Client: My target is a BrnT family toxin from a Vulcanimicrobiota bacterium: MDEDDYRDDGYEWSEAKSADRMARSGFDFHAARRVLESDRYVERWDERHSGLDEERVVATGMLGPAYISVVYTPRGSRKRIISAFEADDDDIADFMVTYALE

The starting design is an 81-residue minibinder: MEFDLTPIRVKGRPDKTVYRFRYEGRLQHVHVFLRRDERGRPYYHLVYIRPDGSVREVRIPYTPRSDARADVQRFLREVLQ

Here is the predicted structure of the unmutated complex.
């Protein structure tokens, strides 16, 4: 466990990576986790980065007016946030079509 | 023919999965609902909206051996060929 890691009952992440996201995009992982705390998001397996030892999930939902994707891996009772970024068009489409048909 | 299906799970809806695939250069989706008929019997309800807006759908009885991904593959092979 890196000394600069954030950790609570439900989440963990690298504070360095969180700060880097803030500098690049104007939101950090504290903000991004709100997608995972919301009642409206979709998830898919991250085929590009899932390996034999690590399951990575891409969750996509809204943060204010923006669509945000949050990449995480399960860590027991926690989710470790690996990355967060503005969602691509495909993940936005997944979210939109999913909640358009109920 | 086999489609490259990505399952999309929906927050708070264990009865719904969406399968994303790309066909003829376009991103497309099959919606799969686990529903019950008027007698309480479970079935998969597959709904596919084509890019032209037309709808294809099917109801498939749910059993302990059911495999939604396999059902979607078969459904797409029938409606796209």
């Amino acid at each position: 466990m890196d000394e600069d890691d954030y950790r609570d009952d439900g989440y963990e992440w690298s504070e360095a990576k969180s700060a880097d996201r803030m500098a690049r995009s104007g939101f950090d992982f504290h903000a991004a986790r709100r997608v995972l705390e919301s009642d409206r998001y979709v998830e898919r397996w991250d085929e590009r980065h899932s390996g034999l030892d690590e399951e990575r999930v891409v969750a996509t939902g809204m943060l204010g007016p923006a669509y945000i994707s949050v990449v995480y891996t399960p860590r027991g009772s926690r989710k470790r946030i690996i990355s967060a970024f503005e969602a691509d068009d495909d993940d936005i489409a997944d979210f939109m079509v999913t909640y358009a048909l109920e | 023919m086999e489609f490259d299906l990505t399952p999309i799970r929906v927050k708070g809806r264990p009865d719904k999965t969406v399968y994303r695939f790309r066909y003829e250069g376009r991103l497309q989706h099959v919606h799969v609902f686990l529903r019950r008929d008027e007698r309480g019997r479970p079935y998969y309800h597959l709904v596919y909206i084509r890019p032209d807006g037309s709808v294809r759908e099917v109801r498939i009885p749910y059993t302990p051996r059911s495999d939604a991904r396999a059902d979607v593959q078969r459904f797409l092979r029938e409606v796209l060929q």

How does it sit?

Consultant: All structures and outcomes here are computed, so experiments could tell a different story. The binder's first strand pairs with a target strand through backbone hydrogen bonds, Arg9 to target Glu43 and Lys11 to target Tyr41. Its second and third strands cover a target helix, offering arginines to Asp90, Asp91 and Asp94, and histidines to the stretch from Ala93 to Leu101.

Client: Take K11I+R13Y+R20Q. Besides its backbone bond, Lys11 packs on target Asp39 and Tyr41. Arg13 grazes target Glu102, and Arg20 forms salt bridges with target Asp91 and Asp94.

Consultant: That candidate is a far poorer predicted binder, with no reliable pose. Removing positive charges that face acidic residues may be the cost.

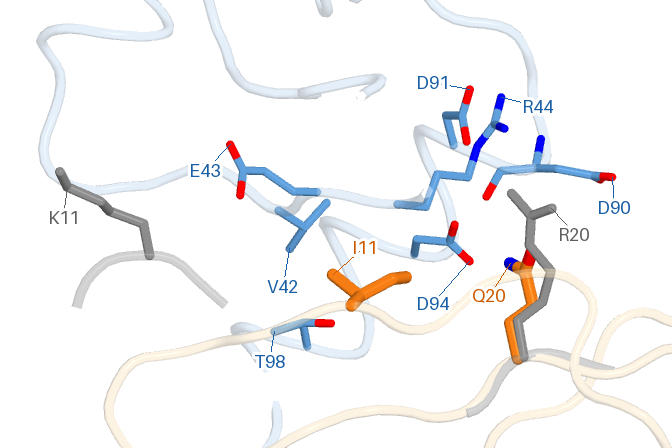
K11I and R20Q, overlaid on the earlier pose near target Asp91 and Asp94, with old side chains gray, new ones orange and target residues blue. These views use one predicted model apiece and draw its polar contacts as dashes; a bond that most other predictions lack is treated as absent in the text.

Client: What about I8M+R20E+I49E? Ile8 nestles against target Val42, Arg44 and Asp94, Arg20 also lies near target Arg44, and Ile49 brushes target Leu101.

Consultant: It comes out far behind in the prediction, without a convincing placement. Glutamate at 20 might suit the target's Arg44, but would probably repel its aspartates.

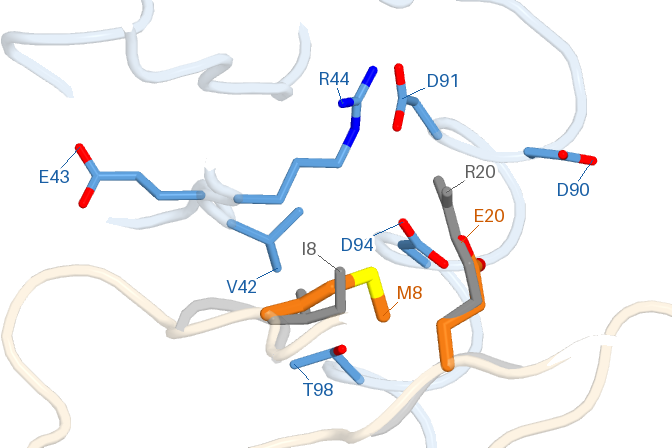
I8M and R20E, overlaid on the earlier pose beside target Val42, Arg44, Asp91 and Asp94.

Client: And R9K+V18H+R20H? Arg9 pairs with target Glu43, Val18 rests on target Thr98, and Arg20 bridges the aspartates.

Consultant: This is predicted to weaken binding greatly, leaving the pose uncertain. Histidine is shorter than arginine and mostly uncharged, so likely a poor substitute at 20.

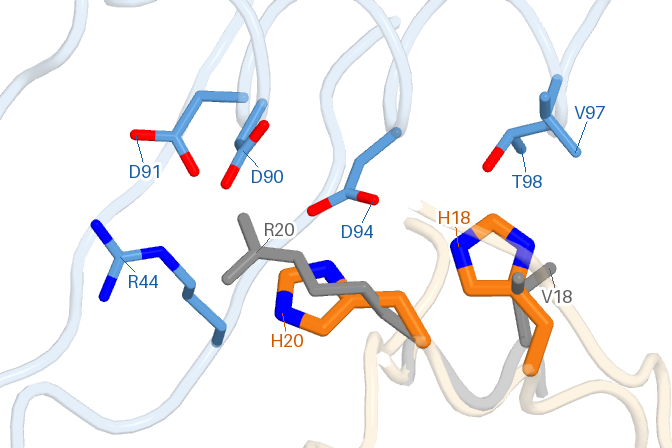
R20H and V18H, with target Asp91, Asp94 and Thr98.

Client: R20L+H31E+F33Q also replaces Arg20. His31 lies on target Val97 and Leu101, while Phe33 skims target Leu101 and Glu102.

Consultant: The set is predicted to be highly deleterious, and no dependable pose emerges. It puts a hydrocarbon by charged residues and a charge by hydrophobic ones, either of which could hurt.

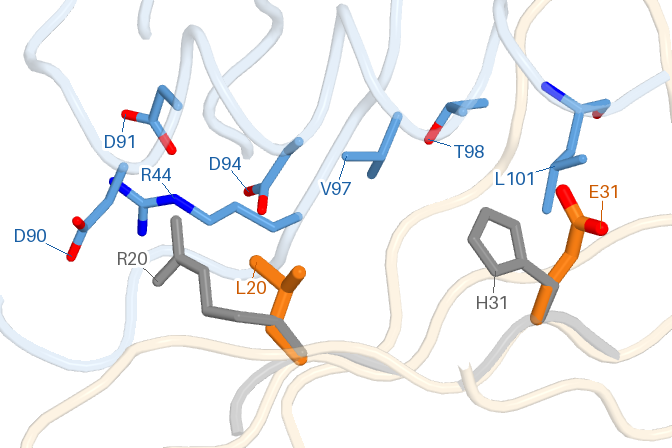
R20L and H31E, overlaid on the earlier pose near target Asp94, Val97 and Leu101.

Client: How does K16Y+T17V+R35L fare? Lys16 hydrogen-bonds to the target backbone at Thr98 and Leu101, Thr17 has no lasting contact, and Arg35 just reaches target Glu102.

Consultant: Far behind in the prediction, with its placement unresolved. Lysine's charge may suit the exposed carbonyls at the helix end in a way tyrosine cannot.

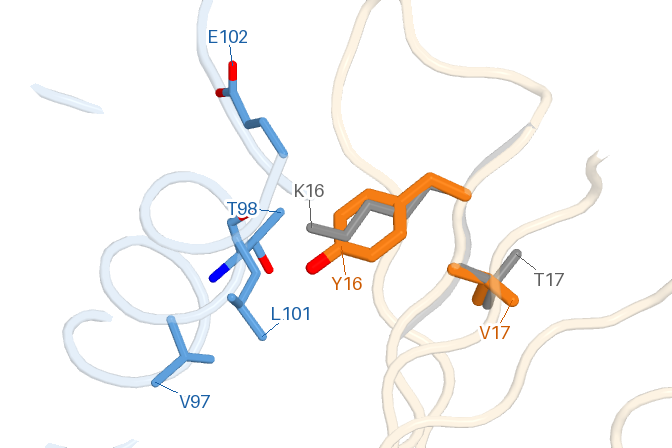
K16Y and T17V, overlaid on the earlier pose near target Thr98 and Leu101.

Client: Consider K11Y+V18Y+L27V. Lys11 sits by target Asp39 and Tyr41, Val18 on target Thr98, and Leu27 on target Asp90.

Consultant: These changes are predicted to be very damaging, and the pose is unreliable. The tyrosines could crowd the interface, while valine may fall short of Asp90.

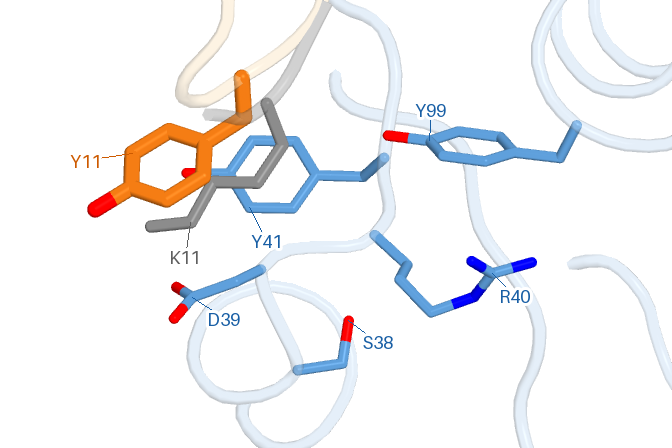
K11Y, with target Asp39, Tyr41 and Tyr99.

Client: What of K11P+K16R+T17V? Lys11 pairs with target Tyr41, Lys16 bonds to the helix end, and Thr17 has no regular partner.

Consultant: It is a better predicted binder and becomes the best design so far. Arg16 keeps the hydrogen bond to target Thr98, though not Leu101, and Val17 makes no steady contact. Pro11 still packs on target Tyr41 but loses the backbone bond, having no amide hydrogen, and the Asp39 contact. The binder's Val10 also leaves target Thr98 and Tyr99. Arginine or the strand-friendly valine may help, but the contacts don't explain the gain.

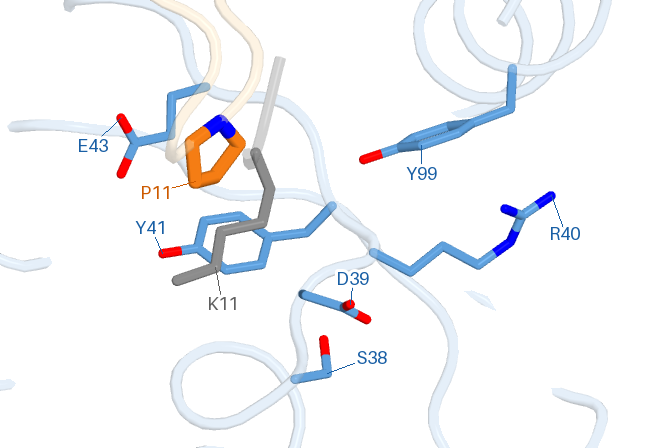
K11P, with target Asp39, Tyr41 and Tyr99.

Client: From there, R16F+L27K+H31E? Arg16 bonds to target Thr98, Leu27 touches target Asp90, and His31 covers target Val97 and Leu101.

Consultant: That is predicted to weaken binding sharply, with no trustworthy pose. Phenylalanine's side chain cannot donate the hydrogen bond, and glutamate again seems ill suited to the hydrophobic patch.

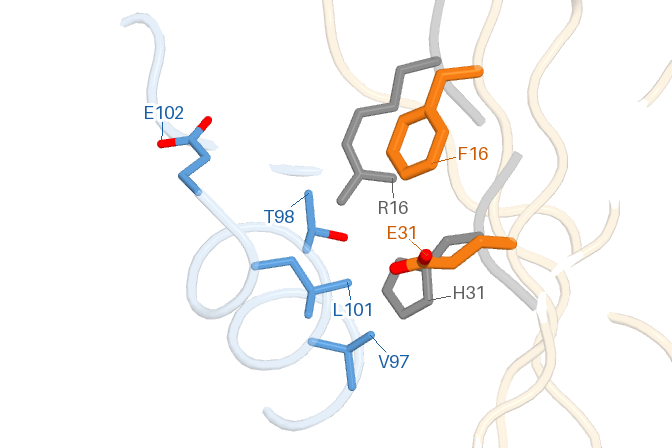
H31E and R16F, with target Val97, Thr98 and Leu101.

Client: And E2R+P11K+Y23H? Pro11 leans on target Tyr41, while Glu2 and Tyr23 have no consistent target contact.

Consultant: This one comes out ahead in the prediction and is now the best design so far, retaining Arg16 and Val17. Lys11 regains the backbone bond and the Asp39 contact. Val10 returns to target Thr98 and Tyr99, though Val18 loosens from Thr98. Restored strand pairing is a plausible cause, but Arg2 and His23 could contribute without touching the target.

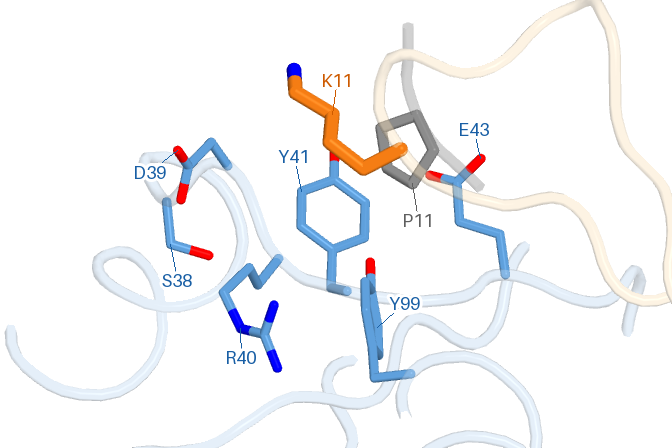
P11K, with target Asp39, Tyr41 and Tyr99.

Client: Building on that, I8F+R9M+V10I? Ile8 contacts target Val42, Arg44 and Asp94, Arg9 pairs with target Glu43, and Val10 fits against target Thr98 and Tyr99.

Consultant: It is a much poorer predicted binder. Met9 keeps the backbone bond, but Phe8 loses target Arg44 and Ile10 loses target Tyr99. The binder's Thr6 and Arg16 let go of Arg44 and Thr98 respectively, although Arg20 gains a salt bridge to target Asp90. The larger side chains at 8 and 10 may disturb a close fit.

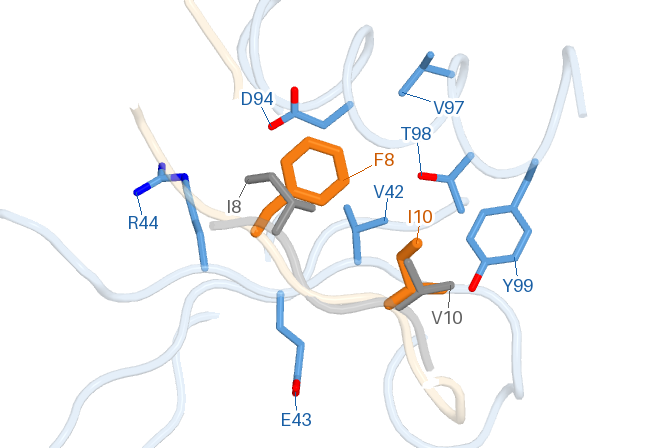
I8F and V10I, with target Val42, Arg44, Thr98 and Tyr99.

Client: What about R16L+R20M+L27M? In the best design so far, Arg16 bonds to and packs on target Thr98 and forms a salt bridge with target Glu102. Arg20 and Leu27 face the aspartates.

Consultant: The combination is predicted to be strongly deleterious, with no settled pose. Neither leucine nor methionine can replace a salt bridge, which probably matters here.

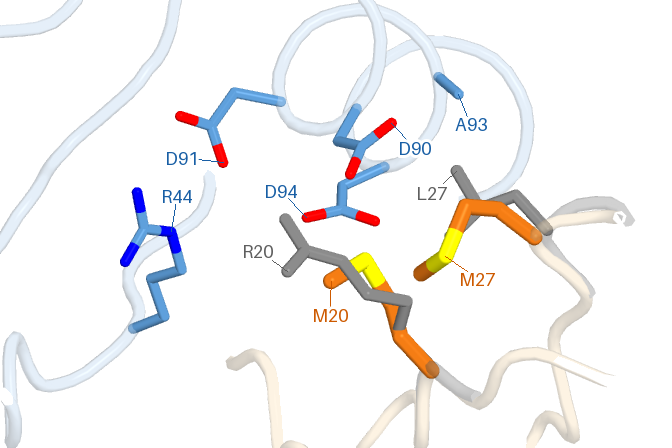
R20M and L27M, overlaid on the earlier pose near target Asp90, Asp91 and Asp94.

Client: And K11E+R16N+L27E? These positions meet target Asp39, Glu102 and Asp90 respectively.

Consultant: It falls far behind in the prediction and finds no clear placement. Acids beside acids suggest repulsion, and asparagine lacks arginine's reach and charge.

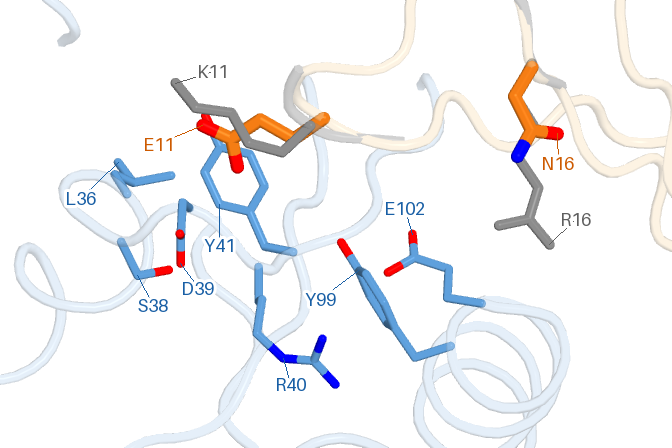
K11E and R16N, overlaid on the earlier pose near target Asp39, Tyr41 and Glu102.

Client: How about R9K+R16V+V18H? Arg9 pairs with target Glu43, Arg16 holds target Thr98 and Glu102, and Val18 only grazes Thr98.

Consultant: Binding is predicted to weaken considerably, and the binder shifts. Lys9 and Val16 have no stable contacts, and His18 meets target Ala93. Among the binder's other residues, Val10 loses Tyr99, His29 loses Ala93, and Arg13 loses a salt bridge with Glu102. Giving up the Arg16 anchor may let it slide.

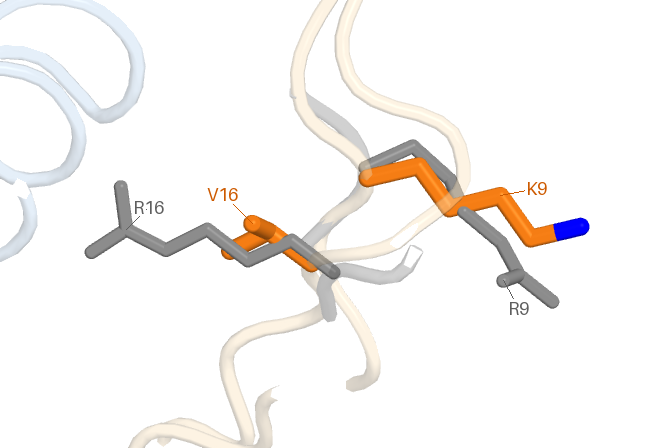
R16V and R9K, with the old binder overlaid on the new pose and no target residue near enough to draw.

Client: Take R9I+R20G+H31Y, replacing the partners of target Glu43, of Asp91 and Asp94, and of Val97 and Leu101.

Consultant: That is predicted to be severely damaging, and the binder sits differently. Ile9 and Gly20 make no lasting contact, while Tyr31 packs on target Met22, Phe27 and Leu63 and hydrogen-bonds to target Asp28. Losing the Arg20 salt bridges may release the original site.

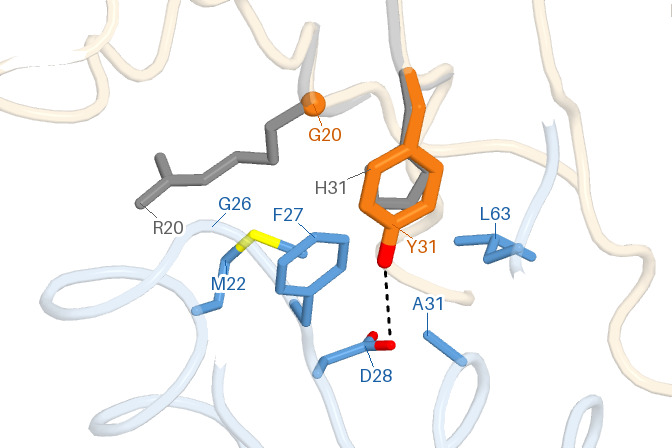
H31Y and R20G, with the old binder overlaid on the new pose near target Met22, Phe27, Asp28 and Leu63.

Client: What does T6Q+R13Y+H31V do? Thr6 touches target Arg44, Arg13 bridges to target Glu102, and His31 spans target Val97 and Leu101.

Consultant: It comes out a long way behind in the prediction, despite new contacts. Gln6 keeps Arg44 and bonds to the backbone of target Trp45. Tyr13 packs on target Tyr99 and Glu102, hydrogen-bonding to the latter, and Lys11 gains a backbone bond to Tyr99. But Val31 misses Val97, Arg16 stops packing on Thr98, and both salt bridges to Glu102 vanish. Those losses seem to outweigh the additions.

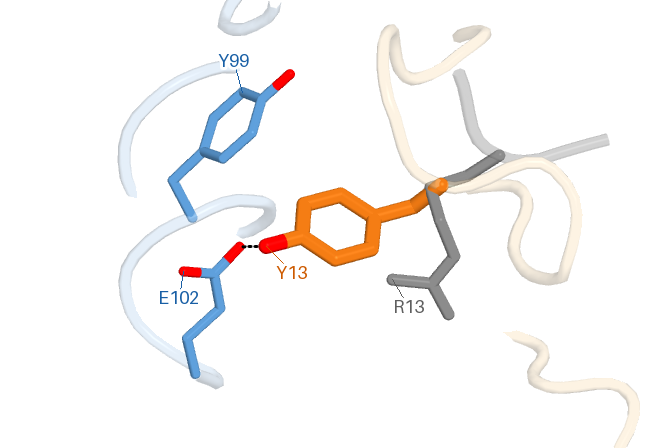
R13Y, with target Tyr99 and Glu102.

Client: And R9A+R22Y+L27D? Arg9 pairs with target Glu43, Arg22 forms a salt bridge with target Asp90, and Leu27 packs on that aspartate.

Consultant: This is a far poorer predicted binder, lacking a credible pose. Asp90 would lose a positive partner and gain a negative neighbor, a likely penalty.

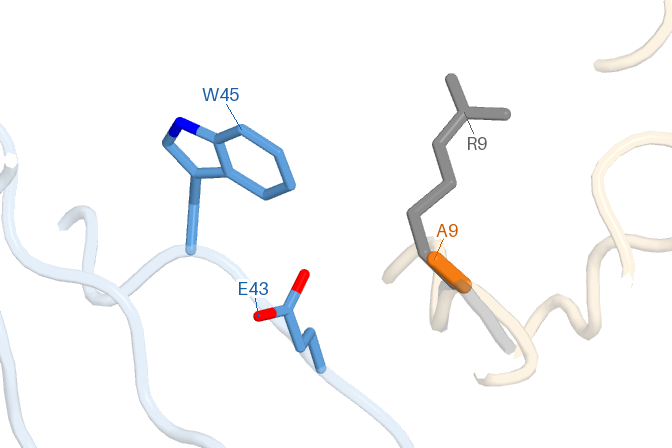
R9A, overlaid on the earlier pose near target Glu43 and Trp45.

Client: Which design is best overall?

Consultant: The one carrying E2R+K16R+T17V+Y23H, with Lys11 restored. It is a far better predicted binder than the start, with a confidently modelled interface: MRFDLTPIRVKGRPDRVVYRFRHEGRLQHVHVFLRRDERGRPYYHLVYIRPDGSVREVRIPYTPRSDARADVQRFLREVLQ

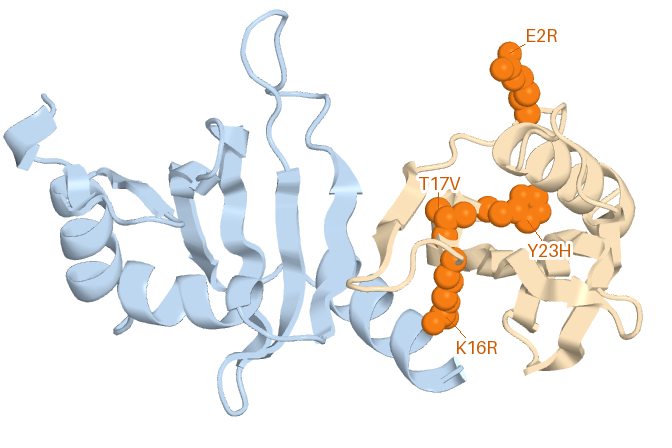
The final complex, with the target pale blue, the binder pale orange and side chains that differ from the start as orange spheres.

Client: So what does this target want?

Consultant: Changes came in groups, so each position's role is an inference. The predictions favor positive side chains facing the target's acids: Arg20 at Asp91 and Asp94, Arg22 at Asp90, and Arg13 and Arg16 at Glu102, with Arg16 also bonding to the Thr98 backbone.

They also favor strand pairing through the binder's Arg9 and Lys11, although a candidate with Pro11 advanced too. Compact hydrophobic Ile8 and Val10 suit target Val42, Thr98 and Tyr99, Leu27 packs on target Asp90, and His29 and His31 cover the helix around Val97.

They disfavor acids at binder positions 11, 20, 27 and 31, extra bulk at 8, 10 and 18, and giving up the positive charge at 16 or 20.